Shaping a nanobody to a Rhizobium meliloti ester cyclase

This site on the ester cyclase from Rhizobium meliloti mixes aromatic and aliphatic side chains with histidine, threonine and polar loops. The chemical problem is to cover its oily surfaces without stranding polar groups away from water or forcing bulk where there is no room. All structures and binding outcomes here come from computation, not measurement.

Target sequence: MSADAAKAVIRRFYTELFRDLASAEECISPDYVDHNNADAGHGPNVLRSHVAALLHTFPDFTIEIEDILAEGDRVVTRVSGRGTHAGTWMQIEPTGSVIHVKGINIDRVSNGRIVEH

Starting nanobody: QVQLQESGGGLVQAGGSLRLSCAASGNSISNYDVGWYRQAPGKEREFVAGIISFIELYADSVKGRFTISRDNAKNTVYLQMNSLKPEDTAVYYCAAMRPGGSRLYWGQGTQVTVSS

Modelled complex:
Amino acid sequence: MSADAAKAVIRRFYTELFRDLASAEECISPDYVDHNNADAGHGPNVLRSHVAALLHTFPDFTIEIEDILAEGDRVVTRVSGRGTHAGTWMQIEPTGSVIHVKGINIDRVSNGRIVEH
Amino acid sequence: QVQLQESGGGLVQAGGSLRLSCAASGNSISNYDVGWYRQAPGKEREFVAGIISFIELYADSVKGRFTISRDNAKNTVYLQMNSLKPEDTAVYYCAAMRPGGSRLYWGQGTQVTVSS
Repeated sequence: MSADAAKAVIRRFYTELFRDLASAEECISPDYVDHNNADAGHGPNVLRSHVAALLHTFPDFTIEIEDILAEGDRVVTRVSGRGTHAGTWMQIEPTGSVIHVKGINIDRVSNGRIVEH
Repeated sequence: QVQLQESGGGLVQAGGSLRLSCAASGNSISNYDVGWYRQAPGKEREFVAGIISFIELYADSVKGRFTISRDNAKNTVYLQMNSLKPEDTAVYYCAAMRPGGSRLYWGQGTQVTVSS
């Protein structure tokens, strides 16, 4: 698969992740592994519960792709995110605070699907 | 079911630093949202810092001075406390909650005392 094709898969995934989870899940392999969550199991089902929990706390959470690079089957994506603390979390009442986050993701793509994060 | 045990508390002079640790057992800490709370004598337990997914949250009183982190390989959550003030004196508690859950699992607490 070309680097451009791999980047397109990743761009679609992060664009849709907090907007249309079903669309984002189409980008995920049944064999998907998330190294940041040991209990996650495999495939897209774990992603659903984590996104739902995050959106409960920050209902307006959005993410933007700032930069995207590929080498071989790996894609590096620099992202920024924004949300408002509007849901109760760990017994903390909503504060109305605006949060800003930045991150760099490294994903592996195989057969048109994300297989590793 | 996760069990949590805090350590690293003690006596420190104002302006000093201390690093608290929260060792998790019975489950991987990567499966939980995590946080630190504190309770000073005669006061209610208050939120200090937490991690939801990849997002760090801080109480205004500690922002810029304290840093929460998580080391999944060591199954441990940390609170790095810098520029400590006497008003930071409290028992510090680690807490964990499954994403989307409502039940908090608590540690037993570790005392931090900041002398002027």

Numbering runs sequentially along each chain rather than by an antibody scheme. Mutations are always in the binder, and each mutant is built on and compared with the incumbent, the best design so far.

1. Binder Gly35 in CDR1 grazes target Met90, and Leu57 in CDR2 rests on target Phe58 and Trp89. What do Gly35→Tyr and Leu57→Trp do together? Prediction: The pair is strongly damaging. No reliable binding arrangement emerges. Crowding is a plausible cause, though neither large ring can be blamed individually.

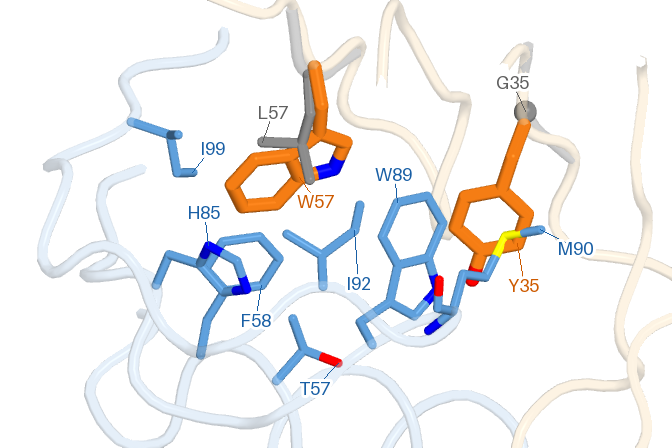
Gly35→Tyr and Leu57→Trp overlaid on the earlier pose near target Phe58, Trp89 and Met90, with old side chains gray, new ones orange and target residues blue. Each close-up shows one of several predicted models, with close polar atoms joined by dashes; the discussion ignores those that don't recur across predictions.

2. In CDR3, Met97 lies against target Met90, while Pro99 brushes target His50 and Ala53. How do Met97→Ala and Pro99→Ile fare? Prediction: They are neutral, and the incumbent stays. Ala97 still reaches Met90 and Ile99 settles on His50. A hydrogen bond forms from binder Asn72 to the target Asn36 backbone, but binder Ser30 loses its own, so the changes may cancel.

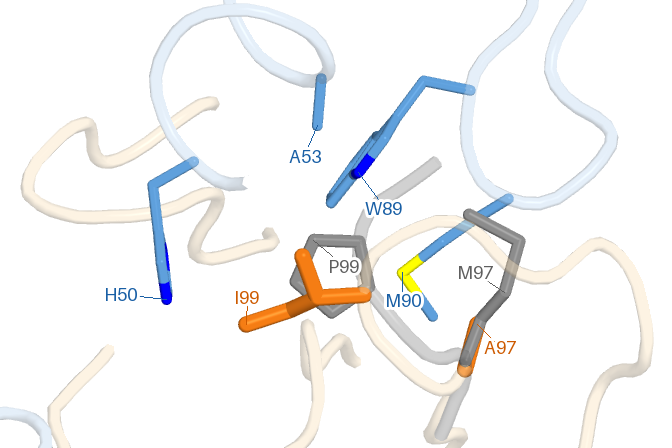
Met97→Ala and Pro99→Ile beside target His50, Ala53 and Met90.

3. Ser30 in CDR1 hydrogen-bonds to the target Ala38 backbone, and Leu104 in CDR3 covers target Met90 and Gln91. What follows from Ser30→Thr with Leu104→Met? Prediction: Both are tolerated, with no gain to carry forward. Thr30 keeps the bond and adds contact with target Asn36 and Asn37, while Met104 retains leucine's partners. Each preserves the original chemistry, which probably explains the tie.

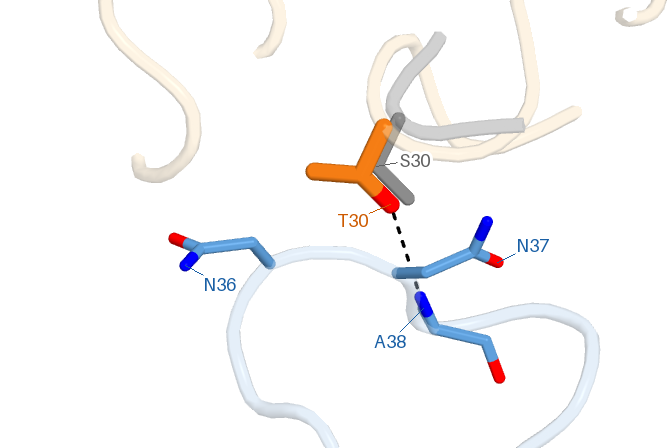
Ser30→Thr beside target Asn36, Asn37 and Ala38.

4. With Ser30 again bonded to target Ala38 and Leu104 on target Met90 and Gln91, what of Ser30→Gln plus Leu104→Ile? Prediction: The modelled interface deteriorates. Gln30 bonds instead to the backbone of target Asn36 and Asn37, and Ile104 keeps the same neighbors. Glutamine's flexibility or isoleucine's branching could be costly, but the contacts do not say which.

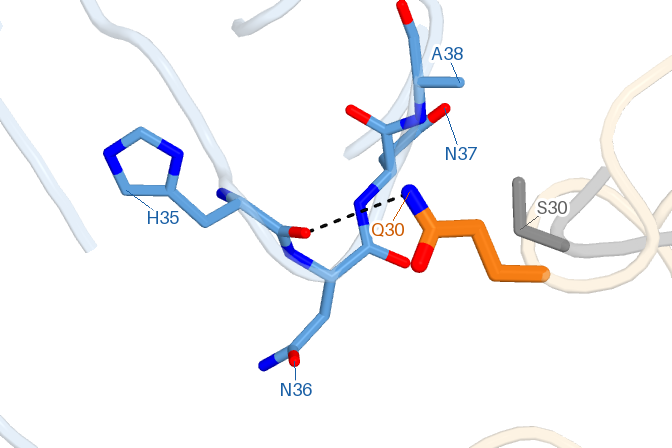
Ser30→Gln beside target His35 through Ala38.

5. Leu57 sits against target Phe58 and Trp89. How does Leu57→Met compare? Prediction: It is beneficial, and this mutant becomes the incumbent. Met57 lies on target His85 and Trp89. Its unbranched, sulfur-containing chain may mold to these rings more easily.

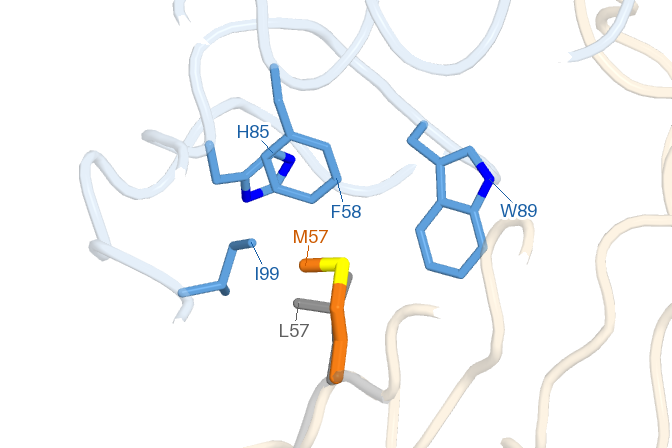
Leu57→Met among target Phe58, His85, Trp89 and Ile99.

6. Leu104 covers target Met90 and Gln91. What does Leu104→Tyr bring? Prediction: Binding becomes much less likely, by the model. Tyr104 hydrogen-bonds to the backbone of both residues, yet binder Pro99 leaves target His50. The ring may unsettle CDR3, at a cost the new bonds do not repay.

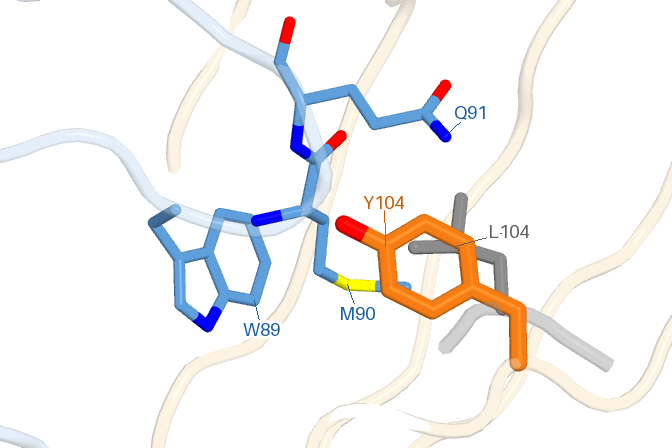
Leu104→Tyr near target Trp89, Met90 and Gln91.

7. At the same contact with target Met90 and Gln91, what about Leu104→Pro? Prediction: This is severely deleterious. Pro104 touches both partners, so the contacts offer little explanation. Proline restricts the backbone and lacks an amide hydrogen, which could distort the base of CDR3.

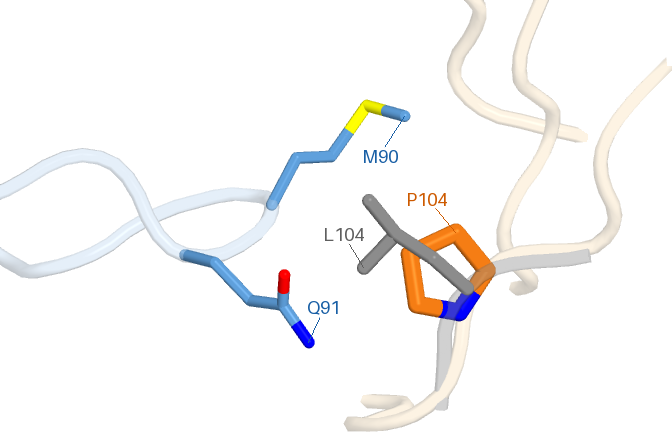
Leu104→Pro against target Met90 and Gln91.

8. In CDR2, Phe54 meets target Phe18, Phe61 and Val101, and Ile55 meets target Leu54, Phe58, Phe61, Ile99 and Val101. What is the effect of Phe54→Tyr with Ile55→Val? Prediction: The modelled interface deteriorates sharply. Tyr54 holds no lasting contact, whereas Val55 loses only target Ile99. Tyrosine is the likelier culprit, since its hydroxyl would find little to bond with among these hydrocarbons.

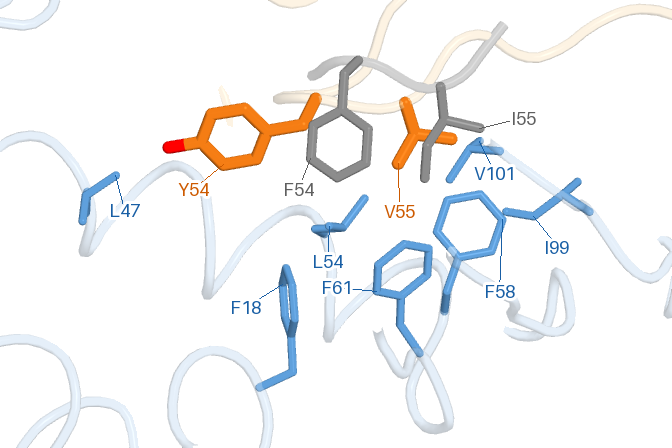
Phe54→Tyr and Ile55→Val with target Phe18, Phe58, Phe61 and Val101.

9. In CDR1, Ser28 has no stable partner, while Asp33 lies against and hydrogen-bonds to target Trp89. What happens with Ser28→Ala and Asp33→Leu? Prediction: The combination is highly damaging. Ala28 only skims target Asp39, and Leu33 meets target His50 in a shifted pose where CDR2 loses contact with target Phe58 and Val101. The bond to Trp89, which leucine cannot make, may help orient the binder.

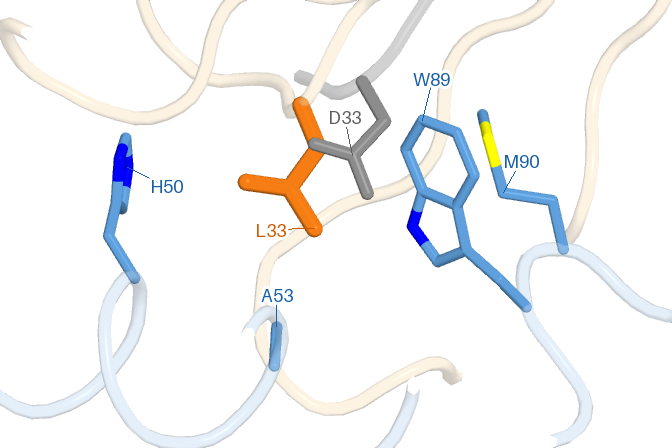
Asp33→Leu with target His50, Ala53, Trp89 and Met90.

10. Ser30 now only skims target Asn36, Asn37, Ala38 and His50, and Leu104 remains on target Met90 and Gln91. How does Ser30→Thr combine with Leu104→Tyr? Prediction: The mutant is far less likely to bind, and the model finds no dependable pose. Tyr104 was damaging alone and Thr30 was tolerated earlier, which points to the tyrosine.

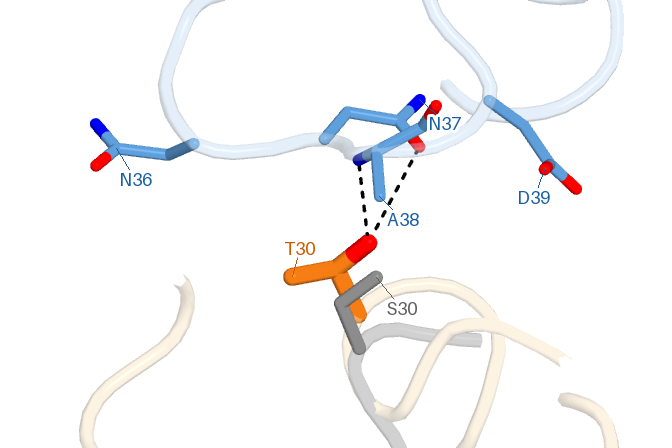
Ser30→Thr near target Asn36 through Asp39.

11. Ser53 in CDR2 scarcely reaches target Leu54, while Ile55 contacts target Leu54, Phe58, Phe61, Ile99 and Val101. What comes of Ser53→Trp with Ile55→Val? Prediction: The modelled interface improves, and both mutations join the incumbent. Trp53 spreads across target Phe18, Leu47, His50, Val51 and Leu54, and Val55 keeps Phe58, Ile99 and Val101. The indole probably fills vacant hydrophobic space, although the smaller valine may also contribute.

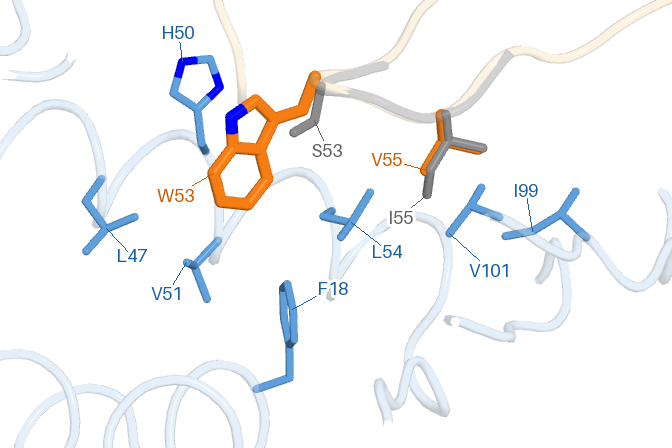
Ser53→Trp and Ile55→Val among target Phe18, Leu47, His50, Val51, Leu54, Ile99 and Val101.

12. Ile52 in CDR2 touches target Leu54, Thr57, Phe58 and Trp89, and Met97 touches target Met90. Do Ile52→Leu and Met97→Ala matter? Prediction: They are neutral and are left behind. Leu52 gives up only Phe58, and Ala97 still meets Met90. Methionine's length again seems dispensable here.

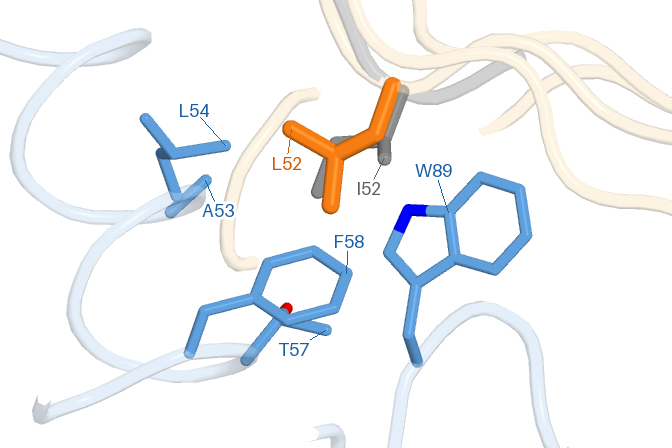
Ile52→Leu beside target Leu54, Thr57, Phe58 and Trp89.

13. Trp53 spans target Phe18, Leu47, His50, Val51 and Leu54. What does Trp53→Asn do? Prediction: It is strongly deleterious, leaving no credible pose. A short polar amide presumably cannot replace the broad ring on this mostly oily surface.

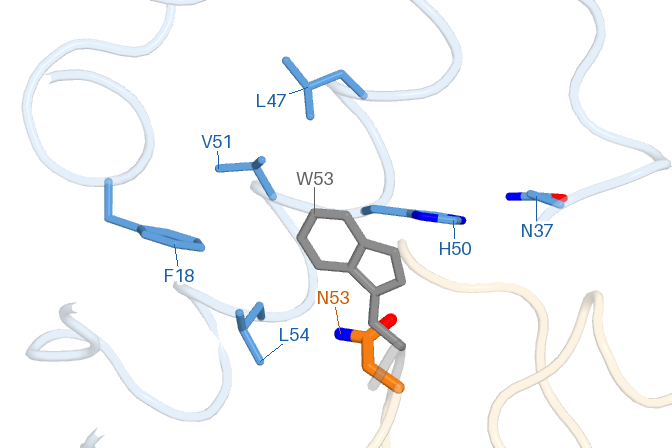
Trp53→Asn with target Phe18, Leu47, His50, Val51 and Leu54.

14. Gly35 makes only glancing contact with target Met90. How is Gly35→Asp received? Prediction: Binding is less likely, by the model. Asp35 hydrogen-bonds to target Trp89 and touches Met90, but the pose moves, breaking binder Asp33's bond to Trp89 and binder Tyr37's to the Met90 backbone. There may be little room for a side chain here.

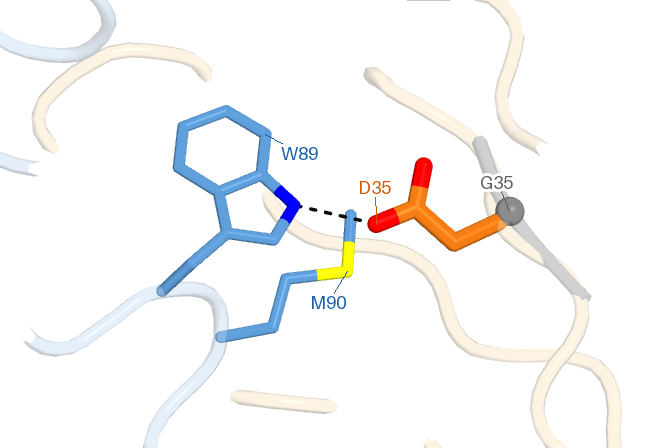
Gly35→Asp near target Trp89 and Met90, with the earlier binder overlaid on the new pose.

15. In the incumbent, Ser30 hydrogen-bonds to the target Ala38 backbone. What is the result of Ser30→Val? Prediction: The mutation is tolerated but not adopted. Val30 merely brushes target Asn36, Asn37, Asp39 and His50, suggesting that the lost bond contributes little.

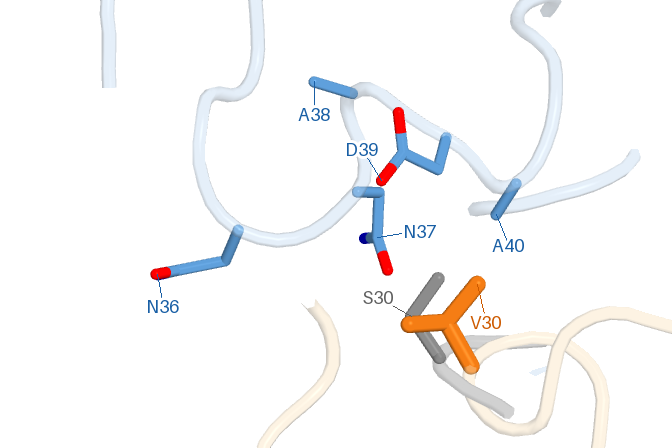
Ser30→Val along target Asn36 through Ala40.

16. Ile52 lies on target Leu54, Thr57, Phe58 and Trp89, and Trp53 on the patch around target Phe18 and Leu47. What about Ile52→Thr with Trp53→Gln? Prediction: The modelled interface deteriorates greatly. In a displaced pose, Thr52 hardly reaches Trp89, while Gln53 hydrogen-bonds to target Asp34 and His50. These bonds apparently cannot replace the nonpolar contact lost at both positions.

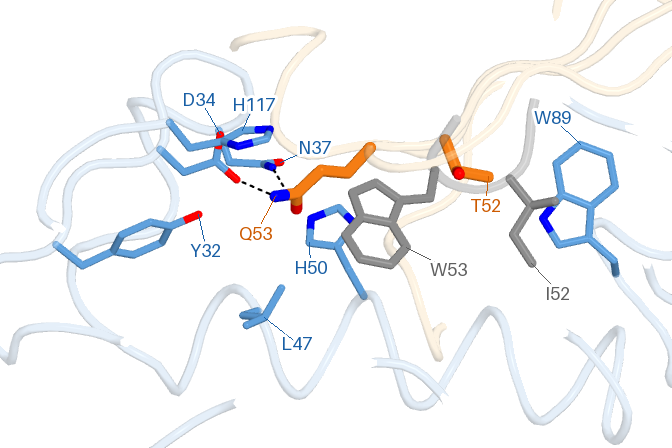
Ile52→Thr and Trp53→Gln with target Asp34, Leu47, His50 and Trp89.

17. Ile52 has those same partners, and Phe54 contacts target Phe18, Leu54, Phe61 and Val101. How do Ile52→Arg and Phe54→Val perform? Prediction: Together they are very damaging. Arg52 hydrogen-bonds to target Thr57 and the Ala53 backbone, but Val54 only grazes Val101. Removing the phenyl ring likely leaves a gap, though arginine's charge could also be costly.

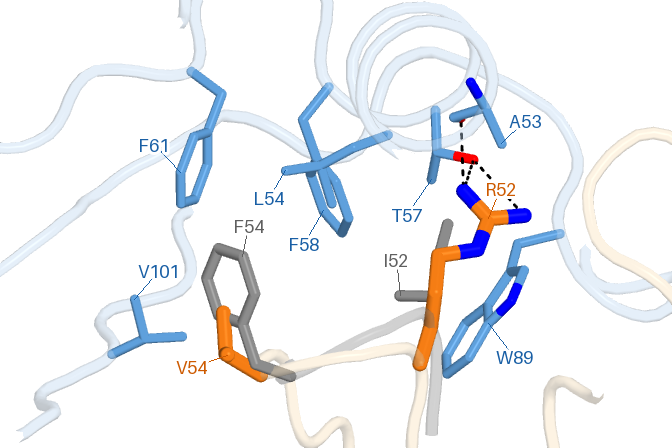
Ile52→Arg and Phe54→Val with target Ala53, Thr57, Phe61, Trp89 and Val101.

18. Trp53 covers target Phe18, Leu47, His50, Val51 and Leu54, while Arg98 in CDR3 lightly touches target Asp39. What follows from Trp53→Leu and Arg98→Thr? Prediction: The mutant is much less likely to bind, by the model. Leu53 keeps only Phe18 and His50, Thr98 has no steady partner, and binder Ile52 and Phe54 shed contacts. Position 53 seems to need size as well as hydrophobicity, although losing arginine's charge may add to the harm.

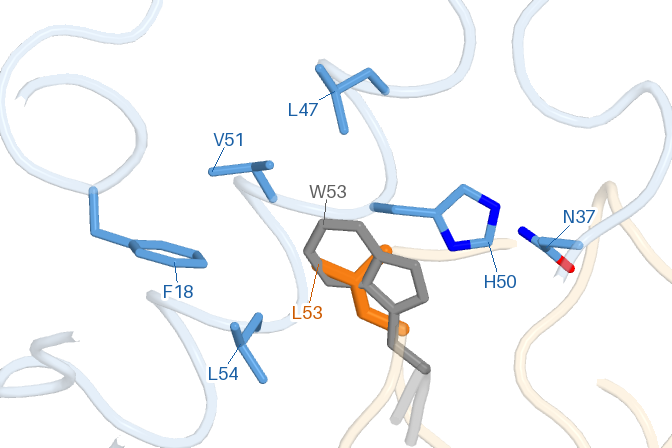
Trp53→Leu facing target Phe18, Leu47, His50, Val51 and Leu54.

19. Ile52 contacts target Leu54, Thr57, Phe58 and Trp89, and Pro99 rests on target Ser49 and His50. What do Ile52→Gln and Pro99→Ile achieve? Prediction: The pair is advantageous and is carried forward. Gln52 stays against Leu54 and Trp89 while hydrogen-bonding to target Thr57 and the Ala53 backbone, and Ile99 keeps proline's partners. Glutamine plausibly combines packing with uncharged polar bonding, but neither mutation is tested alone.

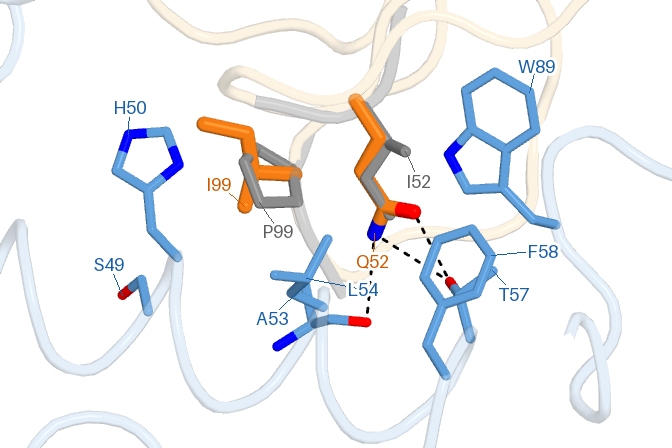
Ile52→Gln and Pro99→Ile with target Ser49, His50, Ala53, Leu54, Thr57 and Trp89.

The best design overall carries Ile52→Gln, Ser53→Trp, Ile55→Val, Leu57→Met and Pro99→Ile. It is predicted to be far more likely to bind than the start, with a confidently modelled interface.

Final sequence: QVQLQESGGGLVQAGGSLRLSCAASGNSISNYDVGWYRQAPGKEREFVAGIQWFVEMYADSVKGRFTISRDNAKNTVYLQMNSLKPEDTAVYYCAAMRIGGSRLYWGQGTQVTVSS

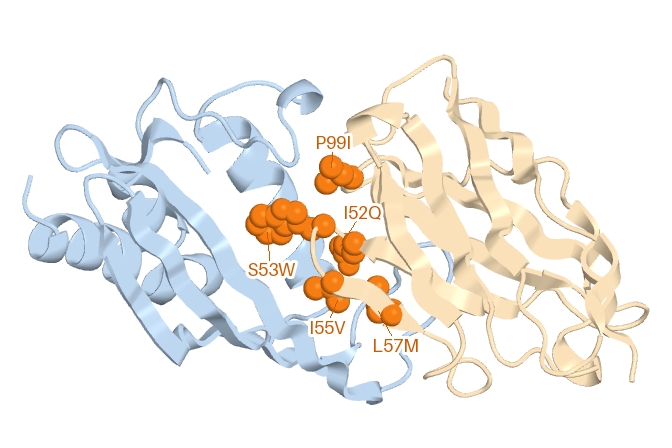
The final complex, with the target pale blue, the binder pale orange and side chains that differ from the start as orange spheres.

The predictions favor a binder whose CDR2 fills the target's hydrophobic surface. That means tryptophan at 53 against target Phe18, Leu47 and Val51, phenylalanine at 54 against target Phe61 and Val101, a branched aliphatic residue at 55, and flexible methionine at 57 beside target Trp89. Position 52 accepts isoleucine or leucine, and the best design uses glutamine to reach nearby polar groups.

Around target Trp89, Met90 and Gln91, the model favors keeping the hydrogen bonds from binder Asp33 and Tyr37, glycine at 35, and leucine or methionine at 104. Binder positions 30 and 97 appear more forgiving, and 99 takes proline or isoleucine. The predictions argue against replacing Trp53 with smaller residues, shrinking Phe54 or adding a hydroxyl to it, and placing tyrosine or proline at 104. Extra hydrogen bonds are not expected to help when they cost established packing or disturb the pose.